# Nanobody mutations against a TlpA family protein disulfide reductase

The target is a TlpA family protein disulfide reductase from Acidobacteriota.

Target sequence: MGNSLRERVVAVGDKAPKFTVRTDRGREVSTTDFGGKVLVVNFWATWCPPCIEEMPSLQAMAQQLGPKGVVVLGVSVDKNDVSYKRFLQQARVSFETSRDPEANISADYGTFKYPETYIIDREGKVRQKIIGPQDWTAPEVIRSIESLL

Starting nanobody, numbered sequentially like the target: QVQLVESGGGLVQAGGSLRLACIASGRTSDINAMAWFRQAPGKEREFVAAIFLWVDFTYYGESVKGRFTISRDNAKNTVYLQMNRLKPEDTAVYFCAAKTKGRLGITKSSRYDFWGQGTQVTVSS

All structures and binding effects here are predictions from modelled interfaces, not measurements.

## Trial 1: F57V+L104I

The starting nanobody is the first parent, meaning the best design so far. Its Phe57 (CDR2) rests against target Ile52, and its Leu104 (CDR3) against target Glu53, Pro133 and Gln134. Predicted binding is essentially unchanged, and the parent stays. Val57 meets target Phe87 instead, while Ile104 loses Gln134, so these hydrophobic replacements seem tolerated without adding anything.

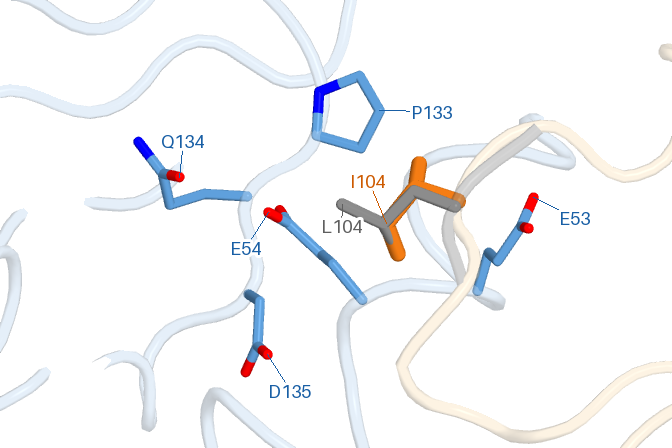
L104I beside target Glu53, Pro133 and Gln134, with the old side chain gray, the new one orange and target residues blue. In every panel, a dashed line is a polar contact in that particular model; the text counts only contacts that most of the models share.

## Trial 2: D56L+I106R

Binder Asp56 only grazes target Gln90, and the backbone of Ile106 hydrogen-bonds to target Glu53. The modelled interface deteriorates, so the pair is dropped. Arg106 keeps that bond, forms a salt bridge with Glu53 and touches target Pro49. Leu56, however, finds no lasting partner, and neighboring Val55 loses its backbone hydrogen bond to Gln90. An added salt bridge evidently does not guarantee a gain.

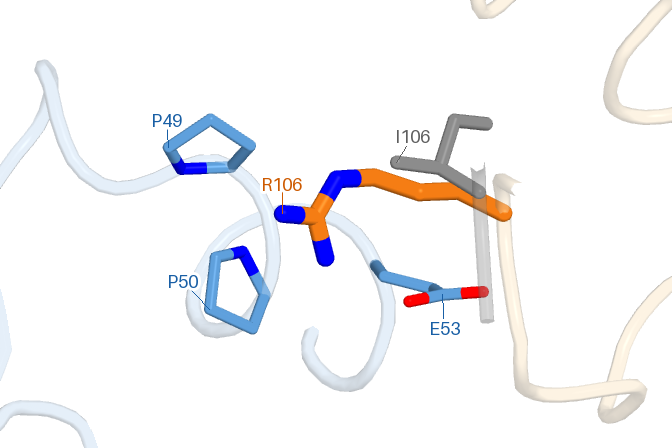
I106R near target Pro49, Pro50 and Glu53.

## Trial 3: V55P+F57L

Binder Val55 lies against target Phe87, Gln90 and Ala91, with its backbone bonded to Gln90, while Phe57 touches target Ile52. Predicted binding is much weaker, and the parent is kept. The variant has no reliable placement on the target. Proline is the likelier cause, since it restricts the backbone and position 57 has already accepted valine.

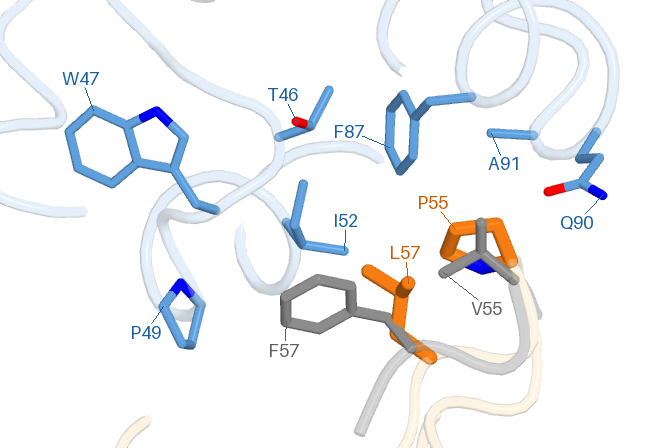
V55P+F57L near target Ile52, Phe87, Gln90 and Ala91.

## Trial 4: W54V+I106R

Trp54 in CDR2 covers target Ile52, Met55, Pro56 and Ala91, and the Ile106 backbone bonds to target Glu53. These mutations are expected to hurt badly and are discarded. No convincing complex emerges. Because Arg106 allowed one in trial 2, suspicion falls on Val54, probably too small to cover this hydrophobic patch between helices.

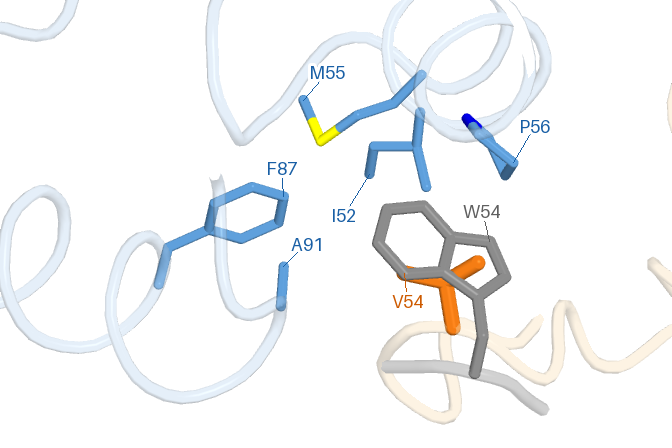
W54V beside target Ile52, Met55, Pro56, Phe87 and Ala91.

## Trial 5: Y59P+G105P

Binder Tyr59 leans on target Pro49, and Gly105 makes a backbone hydrogen bond to target Glu53. The modelled interface deteriorates sharply, leaving the parent in place. The binding geometry becomes uncertain. Proline lacks the backbone NH that position 105 presumably offers Glu53, and at 59 it removes an aromatic ring, so either could be responsible.

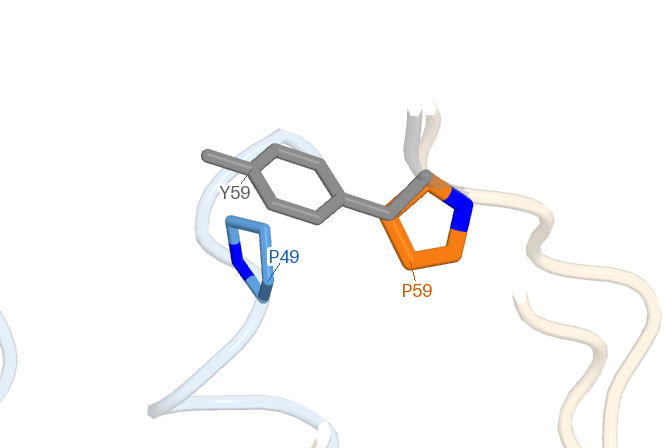
Y59P next to target Pro49.

## Trial 6: F52Y+W54Y+L104S

Binder Phe52 contacts target Pro49, Ile52 and Glu53. Trp54 covers the hydrophobic patch, and Leu104 reaches the target's Pro133 loop. With all three replaced, predicted binding is far weaker, and none is kept. No dependable pose remains. Each mutation puts a hydroxyl where mostly nonpolar surface made contact, which may be costly to bury.

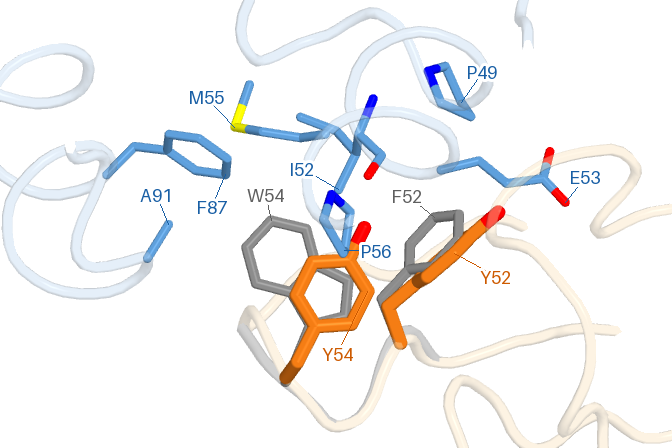
W54Y+F52Y, overlaid on the parent's pose, near target Pro49, Ile52, Glu53 and Pro56.

## Trial 7: F52Y+V55E+F57I

Binder Phe52 and Phe57 both touch target Ile52, while Val55 sits by target Phe87 and Ala91. The combination is expected to hurt severely and is set aside. The model cannot place it with confidence. Glu55 would bring a charge to a largely nonpolar spot, though Tyr52 may also contribute.

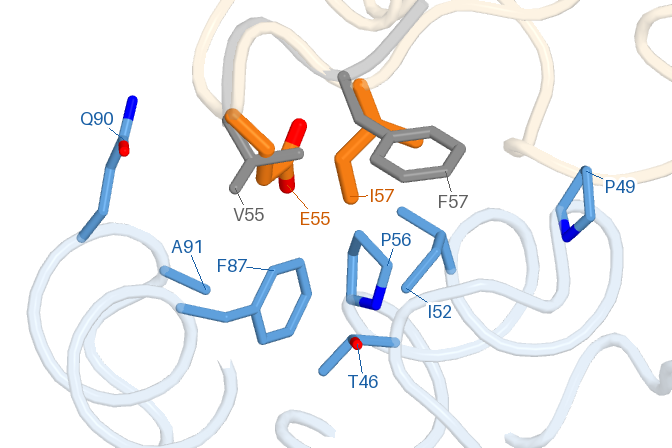
V55E+F57I, overlaid on the parent's pose, near target Ile52, Phe87, Gln90 and Ala91.

## Trial 8: F52Y+Y59R+L104G

Binder Phe52 and Tyr59 share target Pro49, and Leu104 touches target Glu53, Pro133 and Gln134. Predicted binding falls steeply, so the parent stands. No trustworthy contacts can be read. Tyr52 recurs here, but losing the ring at 59 or the whole side chain at 104 could matter as much.

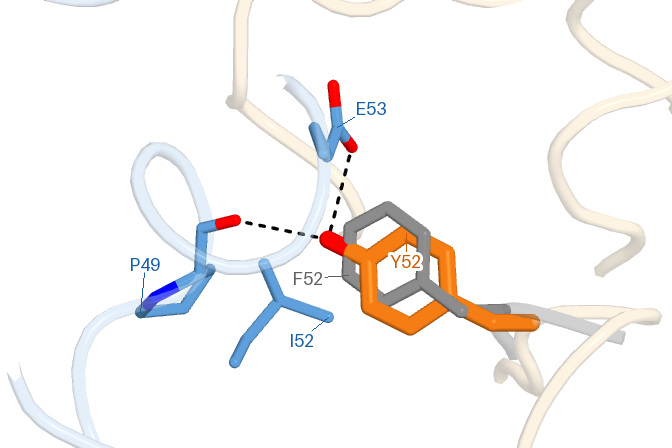
F52Y beside target Pro49, Ile52 and Glu53.

## Trial 9: Y59G+K99D

Tyr59 rests on target Pro49, and Lys99 in CDR3 forms a salt bridge with target Glu53. The modelled interface deteriorates greatly, and both mutations are rejected. The nanobody has no well-defined position. Asp99 probably turns attraction to Glu53 into repulsion, while Gly59 leaves no side chain to cover Pro49.

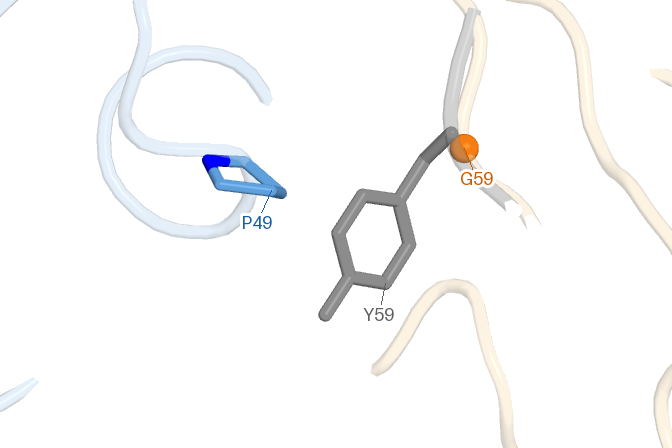
Y59G next to target Pro49.

## Trial 10: F52W+I106M

Binder Phe52 sits against the target helix bearing Pro49 and Glu53, and Ile106 bonds to Glu53 through its backbone. Much weaker binding is predicted, and the parent remains. No credible pose is found. Methionine could make the same backbone bond, so crowding by the larger ring at 52 is the more plausible cause.

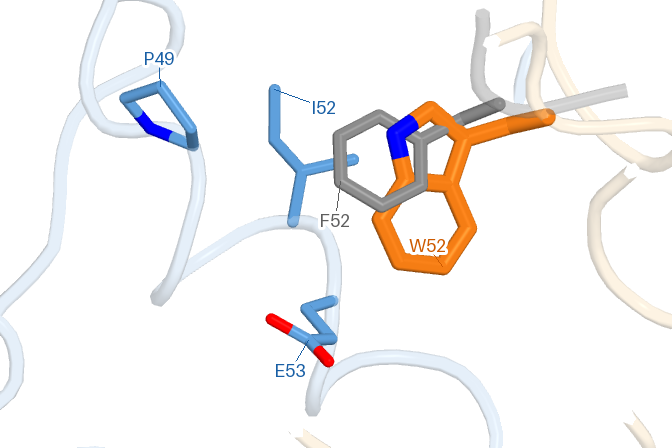
F52W beside target Pro49, Ile52 and Glu53.

## Trial 11: D56G+L104F

Binder Asp56 brushes target Gln90, and Leu104 lies between target Glu53 and the Pro133 loop. Predicted binding is much stronger, and this variant becomes the parent.

Phe104 keeps leucine's partners and adds target Glu54. Gly56 makes no lasting contact and Val55 loses its bond to Gln90, but CDR2 gains elsewhere: Trp54 reaches target Phe87, Phe57 reaches Arg86, and Tyr59 hydrogen-bonds to the backbone of Thr46. The ring may fill its site better while glycine lets CDR2 settle, though their contributions cannot be separated.

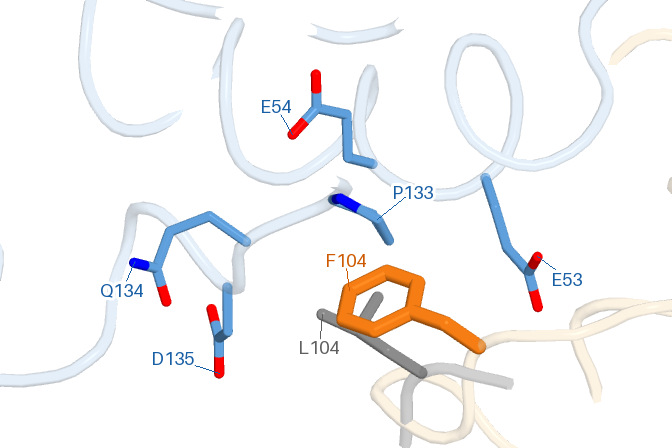
L104F among target Glu53, Glu54, Pro133 and Gln134.

## Trial 12: F52Y+F57Y+I106D

In this parent, Phe52 still contacts target Pro49, Ile52 and Glu53. Phe57 meets target Thr46, Arg86 and Phe87, and Ile106 touches Pro49. The modelled interface deteriorates drastically, so nothing carries forward. The pose becomes unreliable, as in every variant with Tyr52. Asp106 also brings negative charge near Glu53, another plausible penalty.

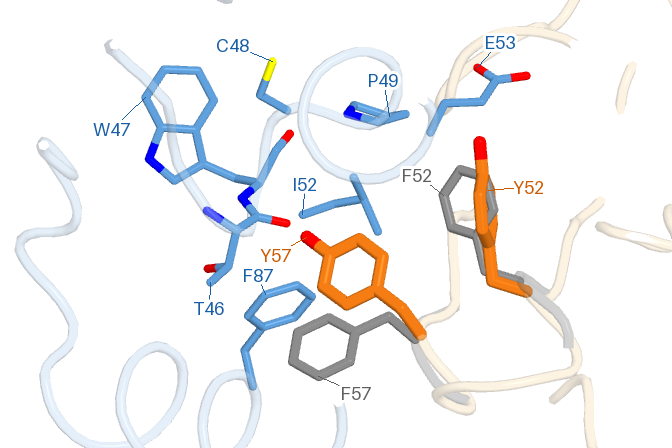
F52Y+F57Y, overlaid on the parent's pose, near target Thr46, Pro49, Ile52 and Phe87.

## Trial 13: F52I+T100I+G102F

Binder Phe52 faces the target's Pro49 helix, whereas Thr100 and Gly102 in CDR3 have no persistent contacts. Together the mutations are expected to help, and all three enter the parent.

Binder Ile52 keeps phenylalanine's partners, Phe102 reaches target Ser57 and Asp135, and Ile100 stays out of contact. Trp54 gains a hydrogen bond to the backbone of target Ile52, Val55 regains its bond to Gln90, and Phe57 also touches Gln90. A smaller residue at 52 may let CDR2 sit closer while Phe102 widens the interface.

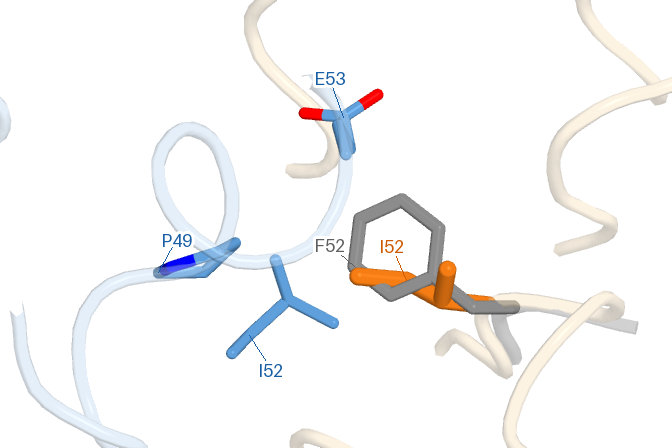
F52I beside target Pro49, Ile52 and Glu53.

## Trial 14: V55T+G105N

Val55 touches target Phe87, Gln90 and Ala91, and Gly105 bonds to target Glu53. Predicted binding is far weaker, and the parent is retained.

Both backbone bonds survive and Ile106 adds one to Glu53. However, Thr55 no longer nestles against Gln90, binder Ile52 loses target Pro49 and Glu53, and Trp54 loses its hydrogen bond. A polar group at 55 or added bulk at 105 may unseat CDR2.

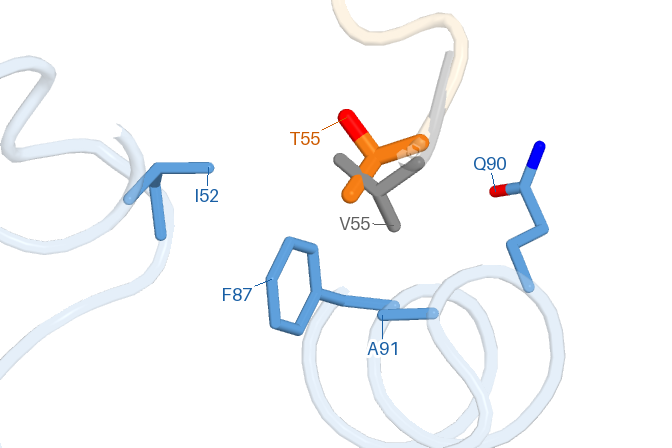
V55T near target Phe87, Gln90 and Ala91.

## Trial 15: W54Y+F104L

Trp54 spans the target's hydrophobic patch out to Phe87, and Phe104 touches target Glu53, Glu54, Pro133 and Gln134. The pair is expected to hurt and is not adopted.

Tyr54 keeps the hydrogen bond to target Ile52 but loses Phe87, and Leu104 loses Glu54. Binder Ile52 leaves target Pro49, Phe57 trades Thr46 and Arg86 for target Ile52, and Phe102 gains Pro56 and Thr137. The smaller side chains at 54 and 104 probably fill their sites less completely.

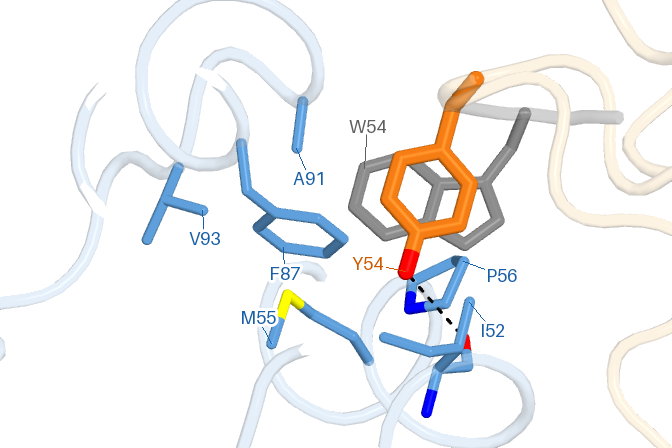
W54Y beside target Ile52, Met55, Pro56, Phe87 and Ala91.

## Trial 16: S29D+K108P

Neither Ser29 in CDR1 nor Lys108 in CDR3 makes lasting contact with the target. The modelled interface improves, making this the new parent. The new residues also stay clear of the target, and Ile106 loses a contact with target Glu53, so contacts do not explain the gain. Proline might stiffen CDR3 in a useful shape.

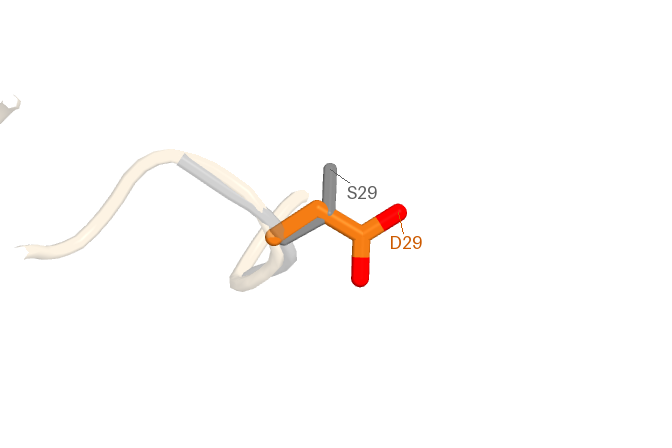
S29D, with no target residue close enough to be drawn.

## Trial 17: I52F+F102Y

Binder Ile52 contacts target Pro49, Ile52 and Glu53, while Phe102 now touches only Asp135. Predicted binding is weaker, so the parent stays.

Phe52 has the same partners and Tyr102 adds target Ser57. Yet hydrogen bonds disappear between binder Asn32 and target Glu53, Trp54 and target Ile52, and Val55 and target Gln90. The Trp54 and Val55 bonds appeared when position 52 shrank, suggesting that the ring displaces CDR2, although Tyr102 may share responsibility.

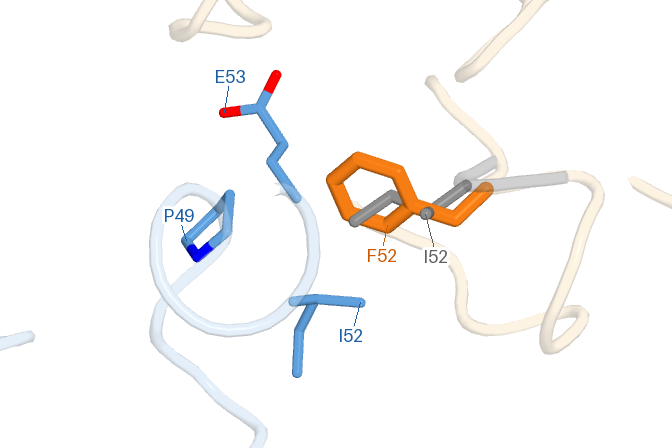
I52F beside target Pro49, Ile52 and Glu53.

## The resulting design

The best design comes from trial 16 and carries S29D+F52I+D56G+T100I+G102F+L104F+K108P. Its interface is confidently modelled, and predicted binding is much stronger than at the start.

Final sequence: QVQLVESGGGLVQAGGSLRLACIASGRTDDINAMAWFRQAPGKEREFVAAIILWVGFTYYGESVKGRFTISRDNAKNTVYLQMNRLKPEDTAVYFCAAKIKFRFGITPSSRYDFWGQGTQVTVSS

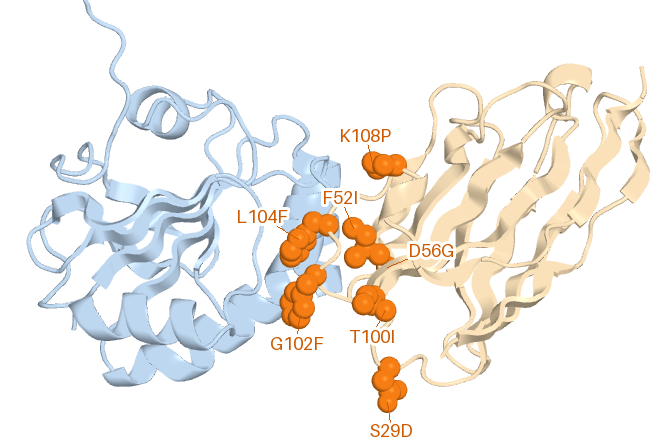
The final complex, with the target pale blue, the binder pale orange and side chains that differ from the start as orange spheres.

## What the target wants from a binder

Every trial combines mutations, so preferences at single positions are inferred. The predictions favor hydrophobic coverage of the target's helices by CDR2: compact isoleucine at binder position 52, tryptophan at 54 across target Ile52, Met55, Pro56, Phe87 and Ala91, and valine at 55 beside Phe87 and Ala91. Phe57 and Tyr59 extend that coverage toward the target's Thr46 loop, with position 57 appearing more tolerant.

Target Glu53 is the polar anchor, served by binder Lys99, Asn32 and the Gly105 backbone. Phenylalanines at binder positions 102 and 104 reach the target loop from Pro133 to Asp135. Gly56, Asp29, Ile100 and Pro108 accompany predicted gains without steady contacts of their own.

The predictions disfavor tyrosine or tryptophan at binder position 52, smaller residues at 54, polar residues or proline at 55, loss of the ring at 59, replacement of Gly105, and acidic residues at 99 or 106 near target Glu53.